The binder covered a largely nonpolar surface on the FDX-ACB domain of the phenylalanine-tRNA ligase beta subunit from Neisseria meningitidis. Two helices rich in alanine and glycine formed most of this surface, with a strand and short loops at its margins. Every structure and outcome described here was computed, and none was measured.

Target sequence: SKFQPVRRDLAFVMPEAMSHDDLLLVLKGAANKLVQEISVFDVYRGMGLPEGMKSVAVKVILQDMENTLTDEAVEPLIGKLIGAATAAGARLR

Starting binder, a 77-residue miniprotein: QNSSLRYRRVPIRIRFEQDGKIFTKTYYLYLPEDFGEEERENAYRTLFDIAESFAEENGLPFSEEAFEKAFEEFLRQ

Here is the predicted structure of the unmutated complex.
């Protein structure tokens, strides 16, 4: 494509028992056609997190094959992804 | 507050039927045992939108009644 993809990183605090696949499935279900990839690239366990919680970093790759992506197209989508993760039991870090 | 801070892993199985074939999508929610009506409604709206979008994207009929039934099974825990 002649249009540049956009990367957004999101970190979610979630129970240790919450599998990354369960998170990714909900995120992918809330995605629209602009999303090319959603994947986990880092997991943090340590100080600053509530007991029994982990921080999971997710990469979101966005691309519009017909237009240059704008913040006006991207921001509502990111909000939807955050809402879906929250409904599933995670919290944005 | 008289509930635990424990989480329950809750499957929500959404069924789609086309031409005699059944497609099932399962989403897992991790809800605190003390979740209230606000959390319930947010989960309902979110999963409703997800299921509707999946049906549209795949040319499947979407049944609000079937979705409500699947979500209500979650509430019977």
């Amino acid at each position: 494509s002649k249009f540049q993809p956009v990367r957004r990183d999101l970190a979610f605090v979630m129970p240790e028992a919450m599998s990354h696949d369960d998170l990714l499935l909900v995120l992918k279900g809330a995605a629209n056609k602009l999303v090319q990839e959603i994947s986990v690239f880092d997991v943090y366990r340590g100080m600053g997190l509530p007991e029994g919680m982990k921080s999971v970093a997710v990469k979101v790759i966005l691309q519009d094959m017909e237009n240059t992506l704008t913040d006006e197209a991207v921001e509502p989508l990111i909000g939807k992804l955050i809402g879906a993760a929250t409904a599933a039991g995670a919290r944005l870090r | 507050q008289n509930s635990s801070l424990r989480y329950r892993r809750v499957p929500i199985r959404i069924r789609f039927e086309q031409d005699g074939k059944i497609f099932t999508k399962t989403y897992y929610l991790y809800l605190p045992e003390d979740f209230g009506e606000e959390e319930r409604e947010n989960a309902y709206r979110t999963l409703f939108d997800i299921a509707e979008s999946f049906a549209e994207e795949n040319g499947l009929p979407f049944s609000e009644e079937a979705f409500e039934k699947a979500f209500e099974e979650f509430l019977r825990q």

The binder met the target with two strands and a helix. On its first strand, Y7 rested against target P15 and R9 formed a salt bridge with target D22. Its second strand contributed Y27 through Y30, and its first helix contributed T46 and I50. Each round altered the running best, initially this starting design.

The first round tested T46A in the binder's helix, where threonine lay against target A84 and A87. On this prediction, the substitution would make binding much weaker. The variant could not be placed on the target with confidence. Alanine offers little bulk, so it probably needed the larger threonine opposite it to fill the space between the helices.

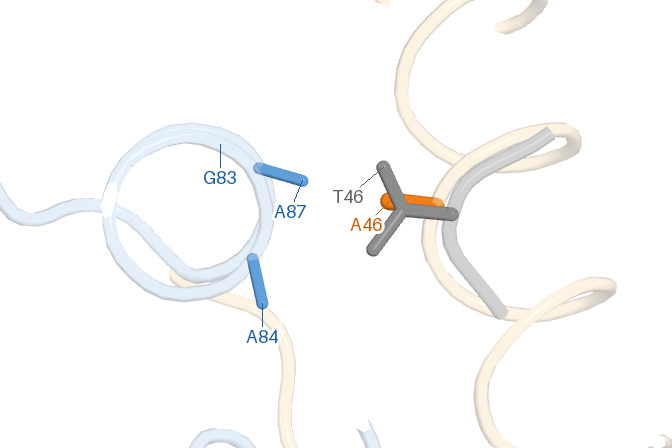
T46A on the earlier pose near target G83, A84 and A87, with the old side chain gray, the new one orange and target residues blue. These views use one predicted model apiece and draw its polar contacts as dashes; the description keeps to bonds found in a majority of the models.

Next came N42F, a turn earlier in the same helix, where asparagine only grazed target A87. Predicted binding by the variant trailed far behind that of the running best, and no reliable complex emerged. A light contact need not imply spare room, and the phenyl ring may have been too large for the gap.

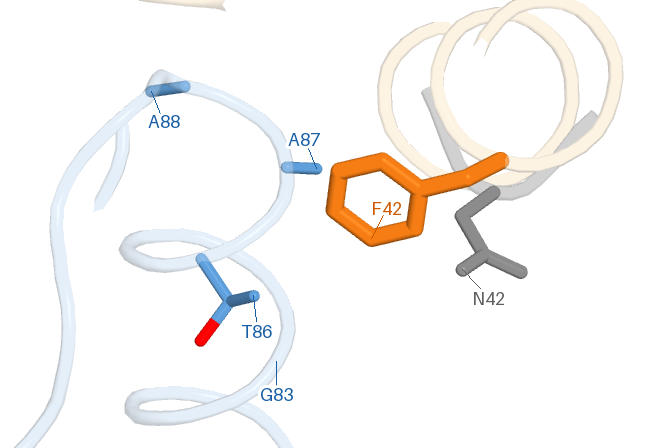
N42F on the earlier pose, beside target G83, T86, A87 and A88.

Round three examined Y27L, replacing a binder tyrosine that lay across target L25 and V26. The prediction was for essentially unchanged binding. The binder shifted, and leucine kept the contact with V26 but lost L25. A smaller hydrophobic group apparently sufficed in this setting, but the starting design remained the running best.

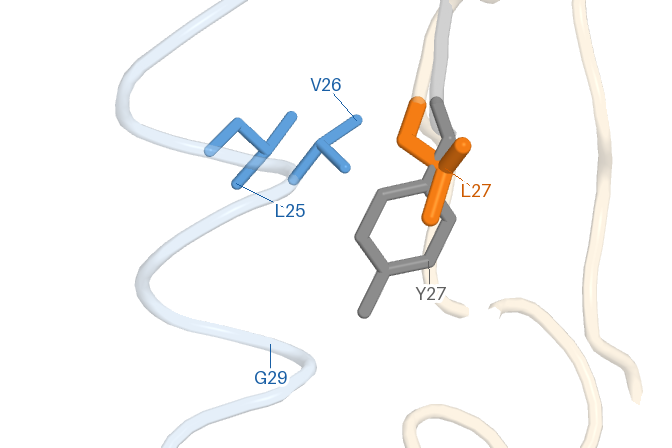
Y27L with target L25, V26 and G29.

Y7A+Y28M+I50Q changed binder residues that touched target P15, D22 and the G29/A30 pair, respectively. The variant was predicted to underperform the running best by a wide margin. Its position on the target was uncertain. Losing two aromatic rings and placing an amide on a nonpolar patch could each have been costly, but their effects could not be separated.

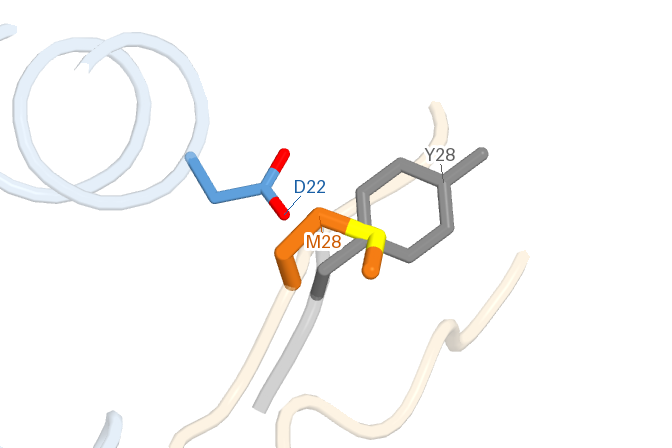
Y28M on the earlier pose, beside target D22.

Y30E replaced a binder tyrosine that nestled against target M18 and D22, hydrogen-bonded to D22, and made a backbone-to-backbone hydrogen bond with target A88. On this prediction, binding would become much weaker. No dependable pose was found. Glutamate probably did double harm, removing the ring while bringing a negative charge close to the acidic D22.

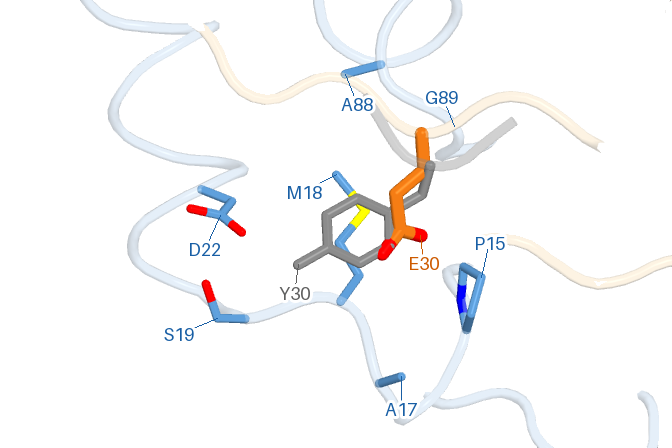
Y30E on the earlier pose, with target residues including M18, S19, D22 and A88.

L5G fell in a loop near the binder's N terminus, where leucine had no persistent contact with the target. Modelled binding fell plainly short of the running best. Glycine made no steady contact either, so the interface offered no explanation, although a more flexible loop might have contributed.

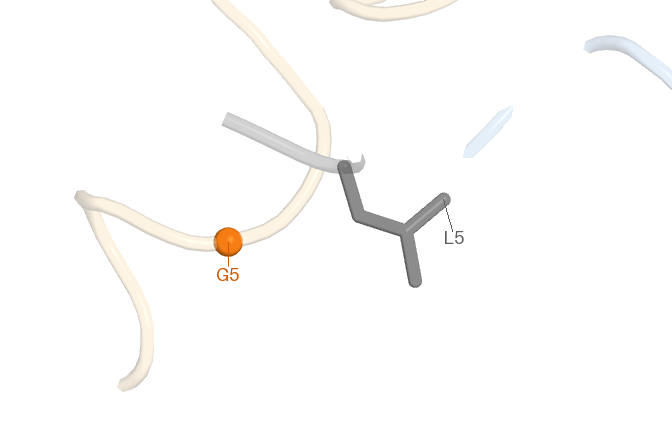
L5G, with the old binder laid onto the new pose and no target residue close enough to draw.

E57Q removed a charge from the binder's first helix, at a position without lasting target contact. The prediction was for greatly enhanced binding, and the variant became the running best. Glutamine also stayed clear of the target, but the pose shifted and binder Y30 gained a hydrogen bond to the backbone of target S19. The benefit seemed indirect, and the contacts did not reveal how the substitution caused the shift.

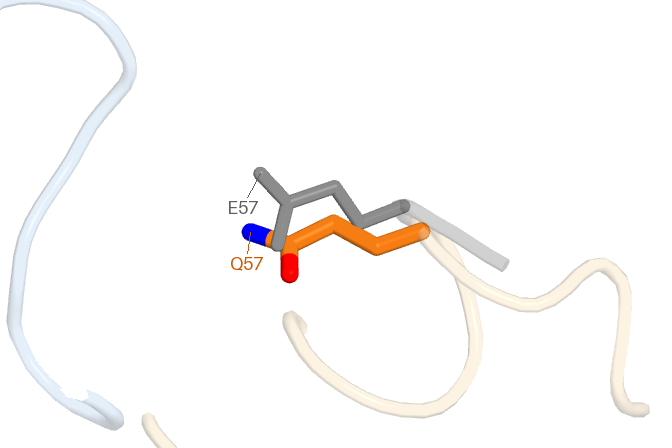
E57Q, with no target residue close enough to draw.

With Q57 carried forward, round eight tested L29E on the binder's second strand, where leucine pressed against target A88. The variant was predicted to underperform the running best severely, and its docking was unresolved. Burying a carboxylate against a methyl group would strip away its water without supplying a polar partner.

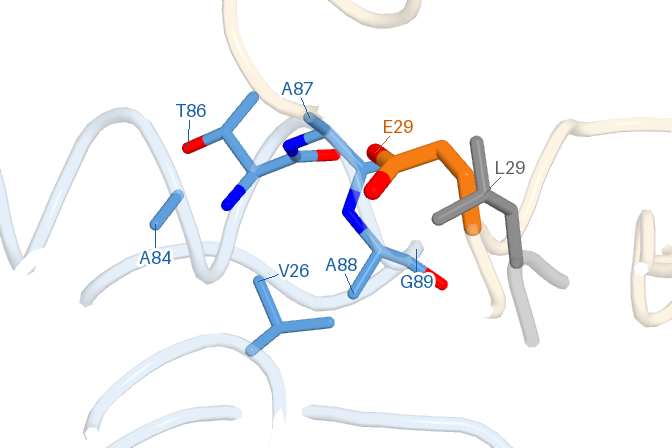
L29E on the earlier pose, with target residues including V26, A84, A87 and A88.

N42L+T46N+I50Y ran along one face of the binder's helix. N42 brushed target G83, T86 and A87, T46 met target A84 and A87, and I50 covered target G29 and A30. On this prediction, the combination would weaken binding greatly. No credible complex formed in the model. Added polarity at 46 or altered bulk on either side may have spoiled the close fit, though no single substitution could be blamed.

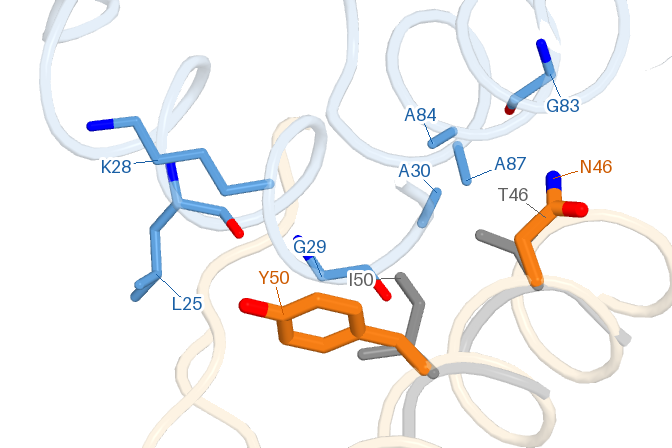
I50Y and T46N on the earlier pose, with target residues including G29, A30, A84 and A87.

I22E+F23V+N42F altered two binder strand residues that had no steady target contact, along with the asparagine skimming target G83, T86 and A87. Predicted binding lagged far behind the running best, with no trustworthy placement. N42F had been damaging alone in the starting design and might have sufficed here, leaving the strand substitutions unjudged.

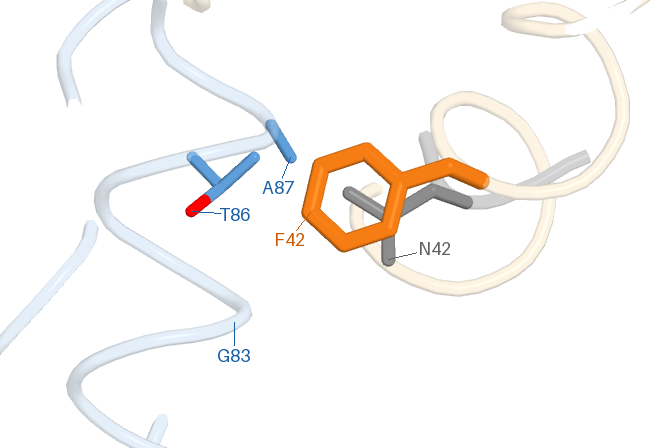
N42F on the earlier pose, facing target G83, T86 and A87.

Round eleven returned to Y27L, now in the binder carrying Q57, whose tyrosine still spanned target L25 and V26. The prediction was for sharply reduced binding, and the binder's position became uncertain. The same substitution had been neutral in round three. Perhaps the shifted pose depended more on the ring's reach; in any case, tolerance in one background did not transfer to another.

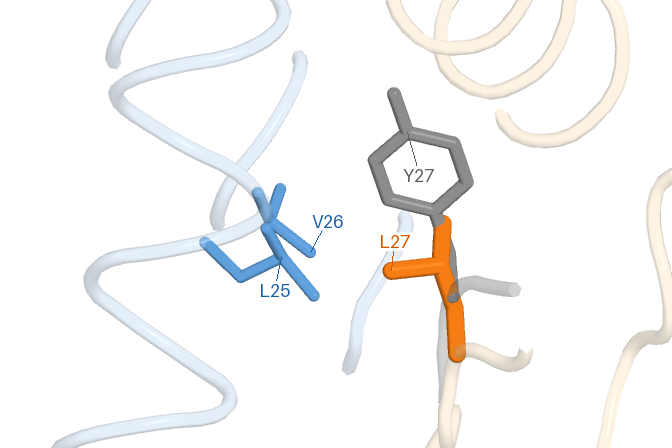
Y27L beside target L25 and V26.

N42F was then tested alone in the same background, where asparagine lightly touched target G83, T86 and A87. The variant was predicted to perform far below the running best and again lacked a convincing pose. The shift that accompanied E57Q had apparently opened no room for a ring.

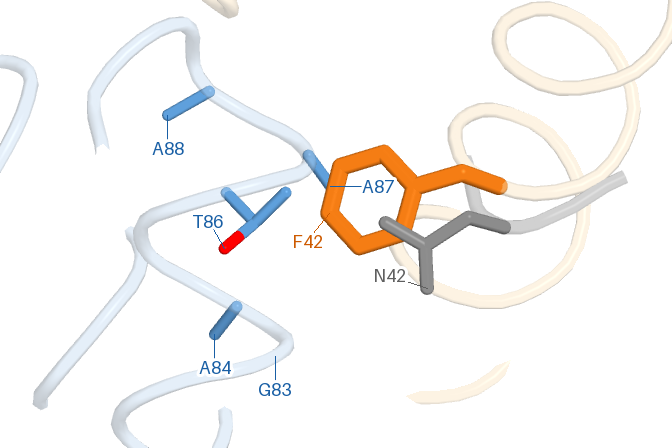
N42F on the earlier pose, with target G83, A84, T86, A87 and A88.

Q1N+E39D+S53N changed the binder's first residue and two helix positions, none in steady contact with the target. On this prediction, binding would be plainly stronger, and all three substitutions entered the running best. Binder N53 hydrogen-bonded to the backbone of target G29 and A31, while binder N42 settled against target A87 and binder D49 against target K80. Asparagine reaches farther than serine and suits exposed backbone at a helix end. That made S53N the likeliest contributor, although it was never tested alone.

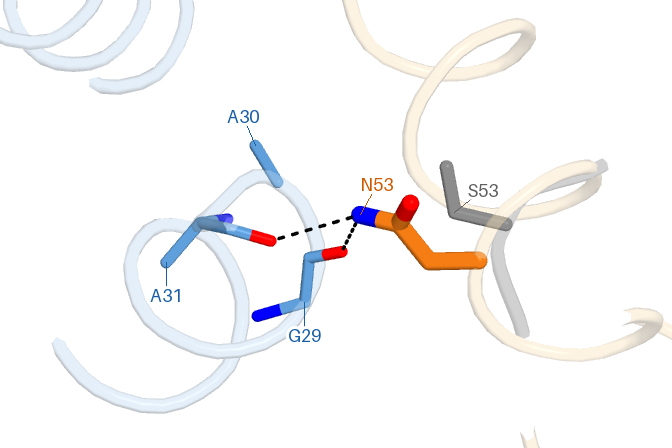
S53N with target G29, A30 and A31.

On this new background, Y27L+N42F+S63T replaced the binder tyrosine on target L25 and V26, the asparagine on target A87, and a loop serine with no regular target contact. Computed binding trailed the running best badly, and no pose was well supported. The first two substitutions had each been harmful in the preceding background, so little could be learned about S63T.

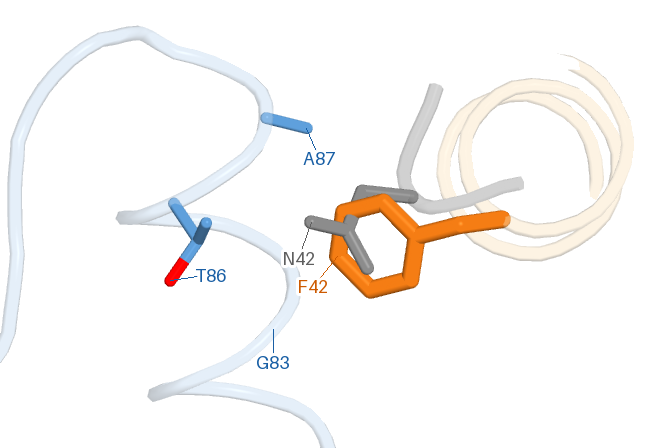
N42F near target G83, T86 and A87, laid onto the earlier pose.

N42F+I50V+F54I lay entirely in the binder's first helix. N42 touched target A87, I50 touched target G29 and A30, and F54 had no sustained target contact. The prediction was for greatly reduced binding, without a reliable arrangement of the two chains. The ring at 42 was again a suspect, obscuring any cost of the smaller side chains at 50 and 54.

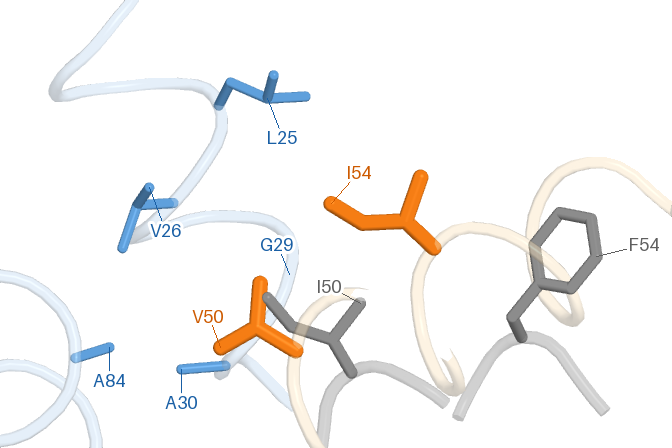
I50V and F54I with target L25, V26, G29, A30 and A84.

Y27L+T46A+I50V trimmed the binder side chains lying on target L25 and V26, A84 and A87, and G29 and A30, respectively. The variant was predicted to underperform the running best by a large margin. In a shifted pose, leucine kept only L25, alanine merely grazed G83, A84 and A87, and valine retained G29 and A30. Binder Y30 lost its hydrogen bond to target S19, and binder N42 lost its seat on A87. Together, the smaller side chains seemed to loosen the fit well beyond their own positions.

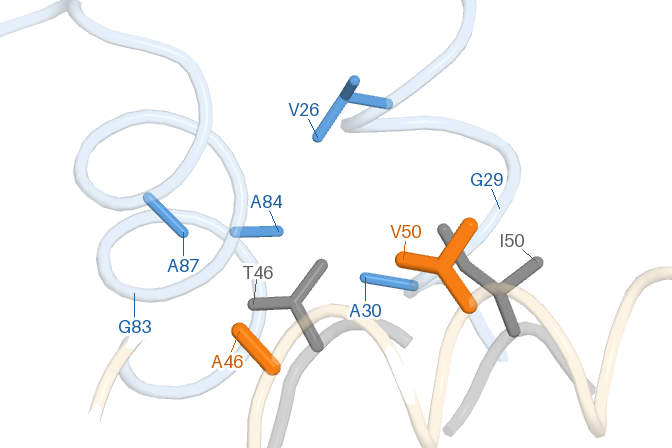
T46A and I50V with target residues including G29, A30, A84 and A87.

Round seventeen applied N42F alone to the running best, in which asparagine sat against target A87. On this prediction, binding would be much weaker, and the pose was again uncertain. Phenylalanine had now been unfavorable by itself in three backgrounds, consistent with crowding against the target helix.

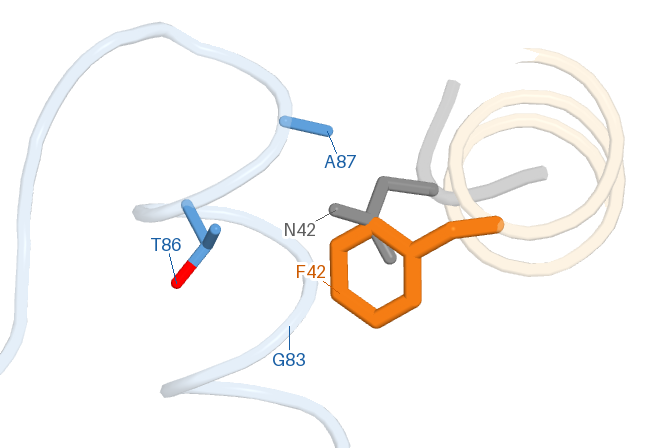
N42F with target G83, T86 and A87.

L5Y+L29I+D49N changed the binder's noncontacting loop leucine, the leucine on target A88, and the aspartate against target K80. Predicted binding fell far below that of the running best, and the binder could not be located reliably. Isoleucine branches nearer the backbone than leucine, and asparagine gives up a charge that could attract lysine. Either change, or the loop substitution, might have been responsible.

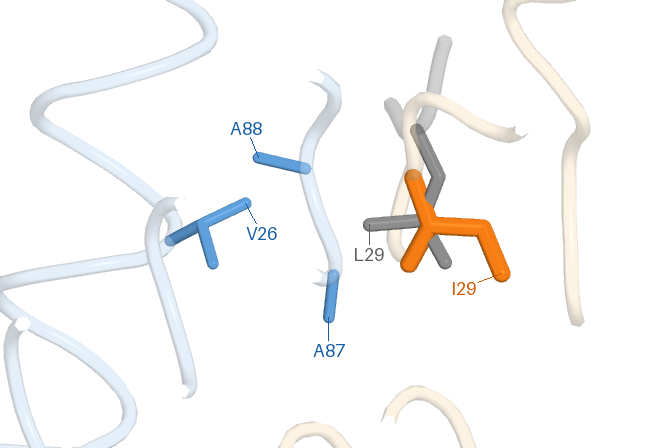
L29I on the earlier pose, with target V26, A87 and A88.

The best design overall was that of round thirteen, carrying Q1N+E39D+S53N+E57Q. It was predicted to bind far better than the starting design, with a confidently modelled interface.

Final binder: NNSSLRYRRVPIRIRFEQDGKIFTKTYYLYLPEDFGEEDRENAYRTLFDIAENFAEQNGLPFSEEAFEKAFEEFLRQ

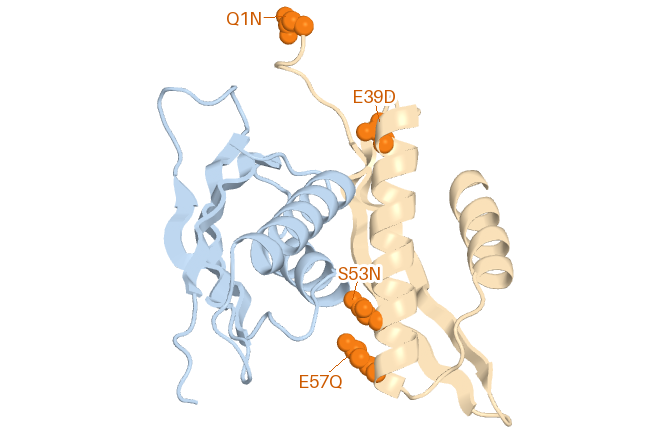
The whole final complex, with the target pale blue, the binder pale orange and side chains that differ from the start as orange spheres.

The predictions favored a binder that fitted closely against this target's small nonpolar side chains. Single substitutions supported tyrosine at binder position 30 beside target M18, S19 and D22, leucine at 29 on target A88, and threonine at 46 on target A84 and A87. In the improved pose they also supported tyrosine at 27 across target L25 and V26, and a compact asparagine at 42 beside A87. Binder Y7, R9, Y28 and I50 completed the interface, although none was tested alone.

Around this center, the favored design placed binder N53 against the backbone of target G29 and A31, and binder D49 near target K80. Away from the interface, glutamine was preferred to glutamate at binder position 57, and leucine to glycine at 5. The predictions argued against glutamate at 29 or 30, phenylalanine at 42, alanine at 46, and shrinking several packing side chains at once.